Researcher: The target is the ATP-cone domain of the transcriptional repressor NrdR from Hyphomonas neptunium: IIVVKRDGKRSLFDREKLQRSILIALRKRPVDRDRIDQMVSGIVRKLESGGETEVPSSEVGELVMEALKRVDPVGYVRYASVYRDFKDPSD

The starting antibody Fv is: VH: QVQLQESGPGLVKPSQTLSLTCSFSGFSFSTSSYAVGWIRQPSGKGLEWLAHINSSGTTYYNPSLKSRLTISKDTSKNQVSLKITSVTAADTAVYFCARLRKPFSDFDSWGQGTLVTVSS VL: DIQMTQSTSSLSASVGDRVTITCRASQSLLGLVNWYQQKPGKAVKLLIYWEGTLASGVPSRFSGSGSGTDYTLTISSLQQEDFATYFCQQDYGGPFTFGQGTKLEIK

The predicted pose of the binder on its target:
Amino acid sequence: IIVVKRDGKRSLFDREKLQRSILIALRKRPVDRDRIDQMVSGIVRKLESGGETEVPSSEVGELVMEALKRVDPVGYVRYASVYRDFKDPSD
Amino acid sequence: QVQLQESGPGLVKPSQTLSLTCSFSGFSFSTSSYAVGWIRQPSGKGLEWLAHINSSGTTYYNPSLKSRLTISKDTSKNQVSLKITSVTAADTAVYFCARLRKPFSDFDSWGQGTLVTVSS
Amino acid sequence: DIQMTQSTSSLSASVGDRVTITCRASQSLLGLVNWYQQKPGKAVKLLIYWEGTLASGVPSRFSGSGSGTDYTLTISSLQQEDFATYFCQQDYGGPFTFGQGTKLEIK
């Protein structure tokens, strides 16, 4: 799966990079490692089962934010802040 | 308000082609946020997904029926159409169109359905 | 294709009851299950997506849970308007597939 950013840049989807960003957002949060692993696997599976060869980076971000909101609202806020800053430097 | 409405022939003879149209409003097919698809329900039975089409025009078909199905869209009219060739009595069902929410893959808004009977 | 089995085709219950409807998948789904409500003459309604997230406007008496192959929809205090048929659906892989439905009837 290829991730297409707002500026049109394309890169291969990187599960490890996704997992690292989620772990940073959940740093020192009381969330079990197995629950984090299941969350990441679920996000990956939704992207794969969508059948698209290319996916906008915004859709990946939406999946992560929705999953985090369900699992840990503090982690959600941390991720949304970092994700918004990365995607919109004027924020 | 999101609305979807199916229209179809009601009665189709065996071996003919069944044509269905979904007209929708309250959302734009010009974004990648949504797809529109078809699900059917034979009398007294469960739901069977048939096909969907993304805003990009990419199509997805149930493999068990793929050789008989064609889905298409008309973005300017907010319509999605489905054709099923060579129908038999097994194709008698209520046909629903529904909006598929990307990237979550749930059907978050449905039409009320239209009954199609295949009878000689 | 992933089979979704709702072993109970019909359930009888009274207003105020706690009701649990089950759905079993032929393989592990990582929680990628949605739930729908169908009433005669009305559009099908999404209740729950992604294991247990309530769809917009759905009352909090509805909840979803499960893991692996086993998933449940729970109505904590049944209301008159909840008598309907309920379907699970997987979006994990292959063609989307639905359970055959569980009809919830007035006792």

Modeller: All structures and binding outcomes here are computational estimates, and none has been measured.

Researcher: Numbering each chain sequentially, how's binding affected by VH K102F?

Modeller: Very negatively, the prediction says. In CDR-H3, K102 forms a salt bridge with target E52. Phenylalanine has no charge to offer that acid, which may be why the mutant cannot be placed reliably on the target.

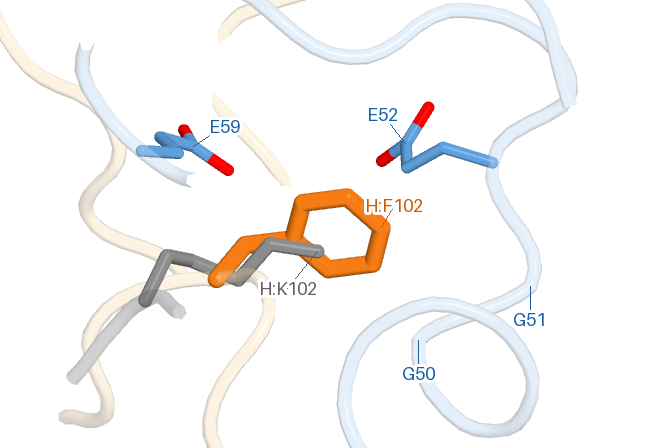
VH K102F, overlaid on the parent pose near target E52 and E59, with the old side chain gray, the new one orange and target residues blue. Each close-up shows one of several predicted models, with close polar atoms joined by dashes; the text counts only contacts that most of the models share.

Researcher: Is the interaction likely to be reinforced by VH S32R?

Modeller: Yes, it is predicted to be reinforced. The CDR-H1 serine only grazes target P56 and E59, whereas the longer, positive arginine rests against P56 and forms a salt bridge with E59. VL L30 also gains contact with target G42. This mutant becomes the parent sequence.

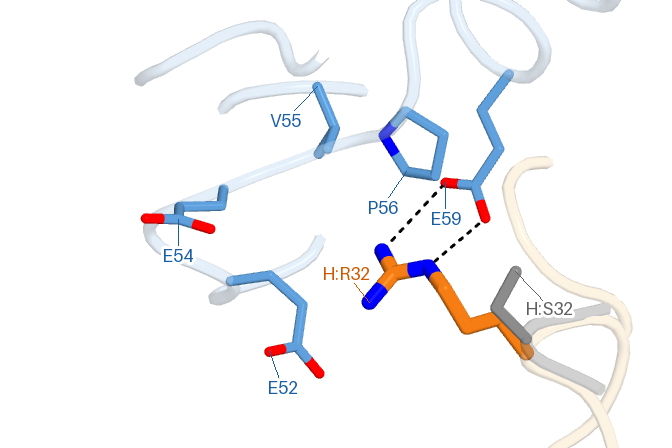
VH S32R beside target E52, P56 and E59.

Researcher: Explain what VL L30K does to binding.

Modeller: It impairs predicted binding. In CDR-L1, L30 lies against target S41 and G42, while lysine meets target I24 in a different pose. A nonpolar side chain seems better suited to that helix surface, so leucine stays.

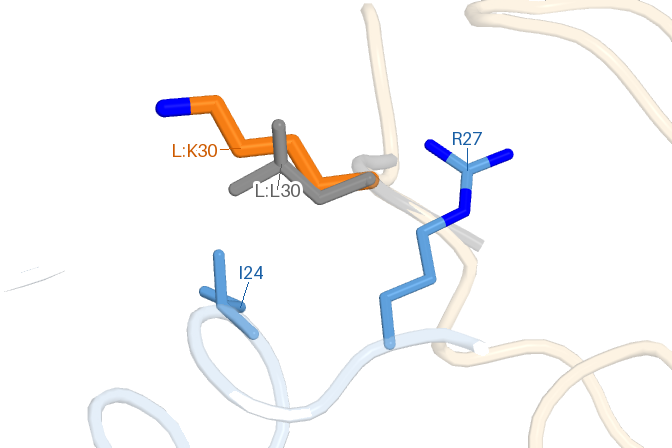
VL L30K near target I24 and R27, with the parent overlaid on the new pose.

Researcher: Could VH P103N boost binding?

Modeller: No, it is expected to reduce it. The CDR-H3 proline sits against target E59 and L63. Asparagine hydrogen-bonds to E59 but gives up the hydrophobic L63 contact, and may loosen the loop. Despite salt bridges gained elsewhere, VH N54, VH Y60 and VL L30 lose contacts with target E52, G51 and G42, respectively.

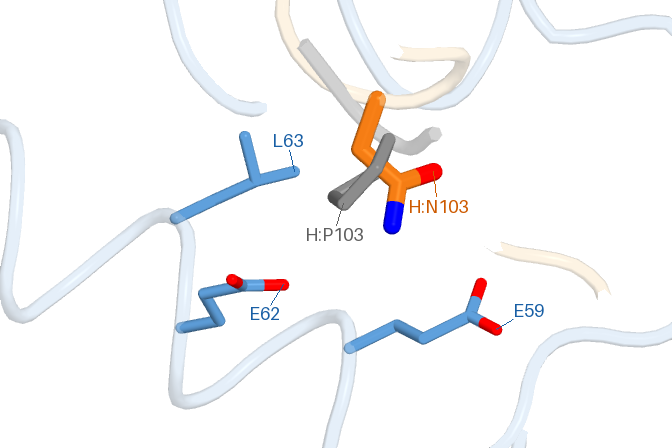
VH P103N beside target E59, E62 and L63.

Researcher: How's binding affected by VL E51W?

Modeller: Negatively, in the model. This CDR-L2 glutamate forms a salt bridge with target R70. Tryptophan instead leans on target Q38 and M39 and makes a backbone hydrogen bond with R70, which apparently doesn't repay the lost charge pairing.

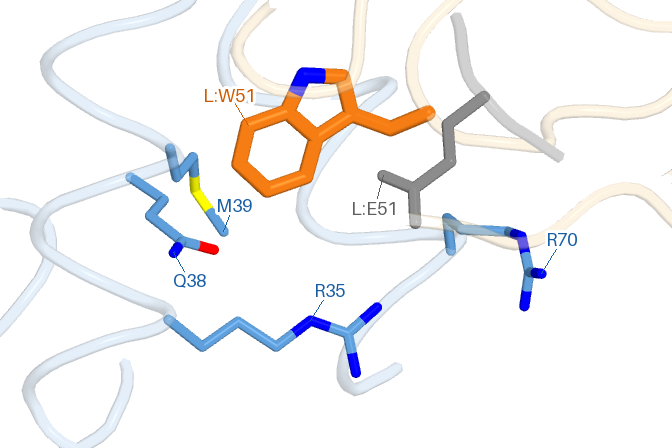
VL E51W among target R35, Q38, M39 and R70.

Researcher: Is the interaction likely to be reinforced by VH P103Y + VL L32E?

Modeller: No, it is predicted to be undermined. Tyrosine keeps proline's partners, adds target K46, L47 and G50, and hydrogen-bonds to E59. In CDR-L1, glutamate retains leucine's contact with target K46 but loses R45. Salt bridges appear elsewhere, yet the hydrogen bonds from VH N54 to target E52 and from VH F104 to target K46 disappear. Either replacement could be responsible.

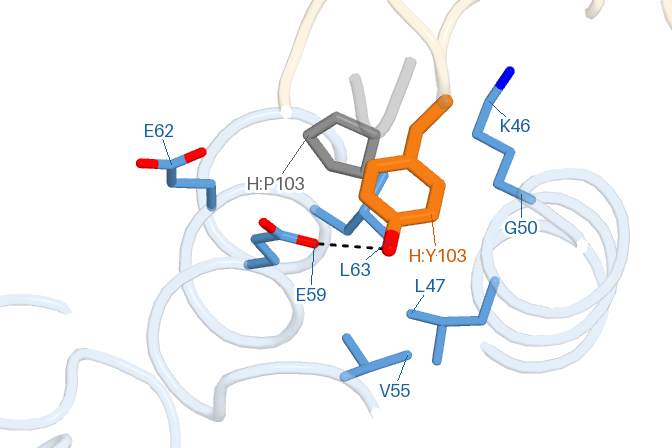
VH P103Y among target K46, L47, G50, E59 and L63.

Researcher: Explain what VL G52D does to binding.

Modeller: It severely impairs computed binding. The CDR-L2 glycine hardly reaches target R70, yet with aspartate no trustworthy pose emerges. The contacts don't explain this, though the loop may need glycine's small size or backbone freedom.

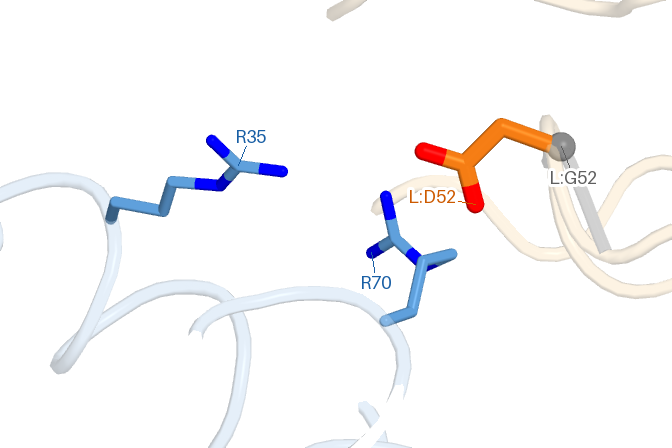
VL G52D, overlaid on the parent pose near target R35 and R70.

Researcher: Could VH P103V + VL W50Y boost binding?

Modeller: No, predicted binding falls sharply, and the mutant's placement is uncertain. In the parent sequence, VH P103 contacts target E59 and L63, while W50 in CDR-L2 spreads across target I43, K46, L63, E66 and A67. Tyrosine's smaller ring may cover that patch poorly, but its effect can't be separated from valine's.

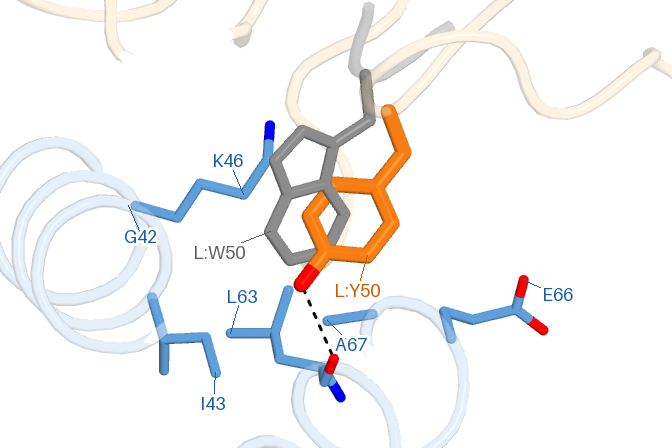
VL W50Y among target I43, K46, L63, E66 and A67.

Researcher: How's binding affected by VH S56R + VL Y92D?

Modeller: Very negatively, by prediction, with no dependable bound arrangement. S56 in CDR-H2 only brushes target E52, while Y92 in CDR-L3 lies against target R45 and shares a backbone hydrogen bond with it. Losing the ring, crowding by the new arginine, or both could be the cause.

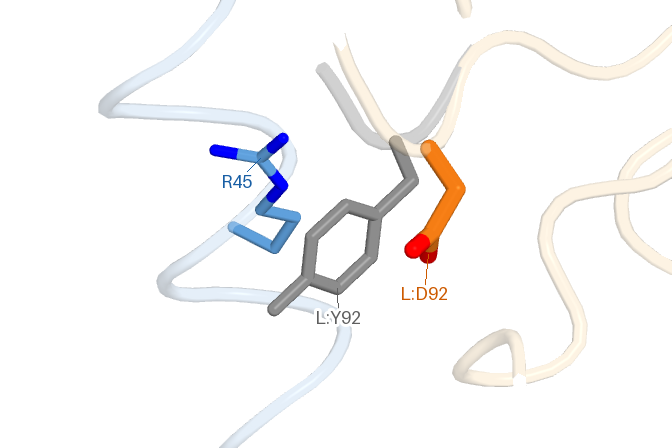
VL Y92D beside target R45.

Researcher: Is the interaction likely to be reinforced by VH N54D + VL Y49R?

Modeller: No, the modelled interaction is greatly undermined, leaving no convincing pose. N54 in CDR-H2 hydrogen-bonds to target E52, and framework Y49 to target E66. Aspartate may repel E52, and arginine may fit poorly despite its complementary charge, but neither is tested alone.

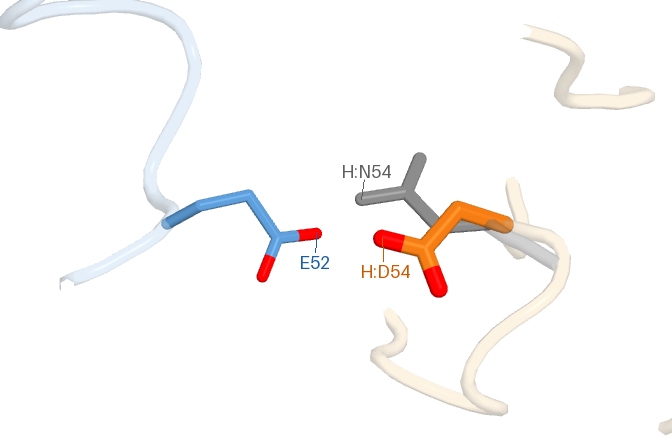
VH N54D, overlaid on the parent pose beside target E52.

Researcher: Explain what VL G94M does to binding.

Modeller: It enhances predicted binding. The CDR-L3 glycine skims target R45, and methionine only skims S49 and G50, so direct contacts explain little. The benefit may be indirect: VH R32 gains a salt bridge with target E52, although VH Y60 loses a hydrogen bond to the target's G50 backbone. The replacement joins the parent sequence.

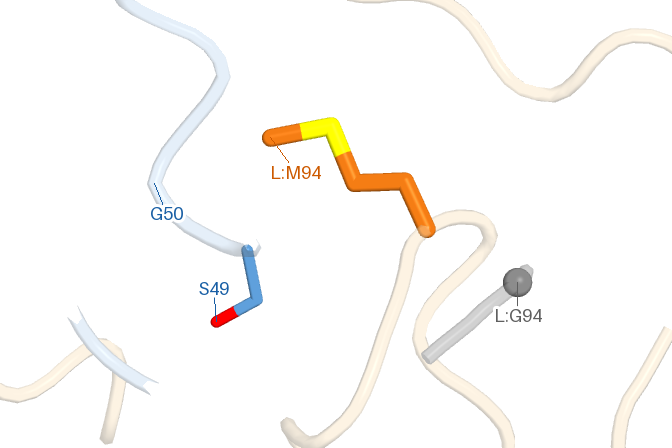
VL G94M near target S49 and G50.

Researcher: Could VH S56G + VL T53S boost binding?

Modeller: Yes, a boost is predicted. Glycine gives up the VH serine's faint contact with target E52. In CDR-L2, threonine scarcely meets target E66 and R70, whereas serine hydrogen-bonds to both, perhaps because its hydroxyl orients more freely. VL L32 also picks up target G42. The hydrogen bonds are a plausible cause, but neither replacement is isolated. Both enter the parent sequence.

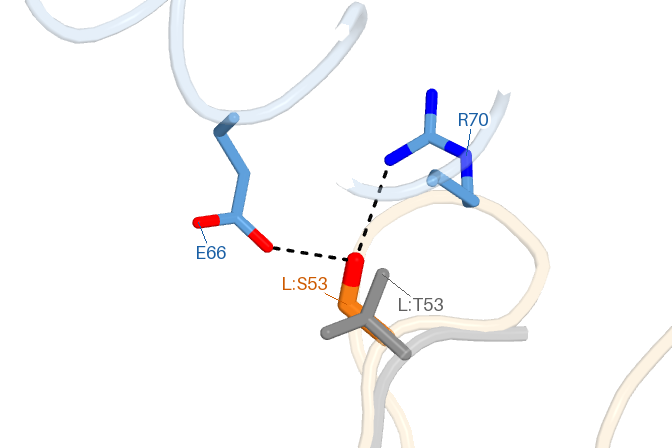
VL T53S beside target E66 and R70.

Researcher: How's binding affected by VH K102R?

Modeller: It isn't, really, in the prediction. Arginine preserves lysine's salt bridge with target E52. Alongside the phenylalanine result, that suggests positive charge is what matters here. The parent sequence keeps lysine.

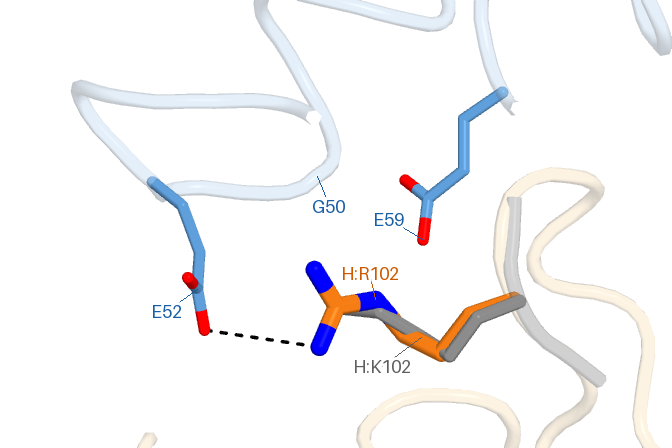
VH K102R near target G50, E52 and E59.

Researcher: Is the interaction likely to be reinforced by VL Y92T?

Modeller: No, it is expected to be undermined. Threonine keeps both the packing and the backbone hydrogen bond with target R45, so the contacts don't account for the decline. Possibly a broad ring covers arginine better than a short, branched side chain does.

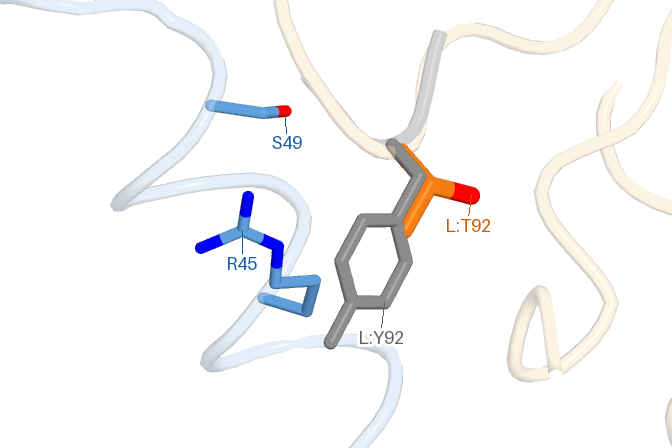
VL Y92T beside target R45 and S49.

Researcher: Explain what VL Y92F does to binding.

Modeller: It leaves computed binding about unchanged. Phenylalanine makes the same contacts with target R45, suggesting that the ring matters and the hydroxyl is dispensable. Tyrosine stays.

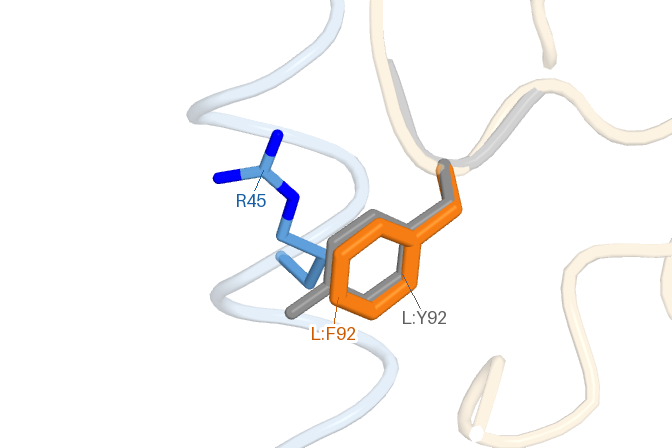
VL Y92F beside target R45.

Researcher: Which sequence comes out best overall?

Modeller: The one carrying VH S32R + VH S56G + VL T53S + VL G94M. Its interface is modelled with confidence, and its predicted binding is far better than the starting design's: VH: QVQLQESGPGLVKPSQTLSLTCSFSGFSFSTRSYAVGWIRQPSGKGLEWLAHINSGGTTYYNPSLKSRLTISKDTSKNQVSLKITSVTAADTAVYFCARLRKPFSDFDSWGQGTLVTVSS VL: DIQMTQSTSSLSASVGDRVTITCRASQSLLGLVNWYQQKPGKAVKLLIYWEGSLASGVPSRFSGSGSGTDYTLTISSLQQEDFATYFCQQDYGMPFTFGQGTKLEIK

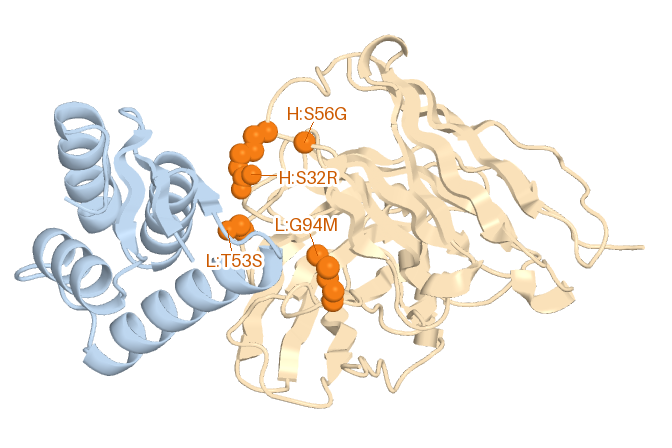
The whole final complex, with the target pale blue, the binder pale orange and side chains that differ from the start as orange spheres.

Researcher: What does this target want from a binder?

Modeller: The predictions favor positive side chains facing target E52 and E59: arginine at VH 32, and lysine or arginine at VH 102. Acids suit the target's basic residues, with VL D91 pairing with K46 and VL E51 with R35 or R70. Neutral hydrogen-bonding groups complete the polar contacts: VH N54 to target E52, VL Y49 to E66, and VL S53 to E66 and R70.

Against the target's helices, the favored design presents nonpolar and aromatic surfaces. VH P103, VH F104 and VL W50 gather around target L63, VL L30 and L32 line the stretch from target S41 to K46, and tyrosine or phenylalanine at VL 92 covers target R45. Methionine is preferred to glycine at VL 94.

The predictions argue against trading the salt bridges at VH 102 or VL 51 for aromatic bulk, putting lysine at VL 30 or aspartate at VL 52, and removing the ring at VL 92. Every mutant replacing VH P103 also fares worse, even with new contacts, so a busier interface is not necessarily a better one.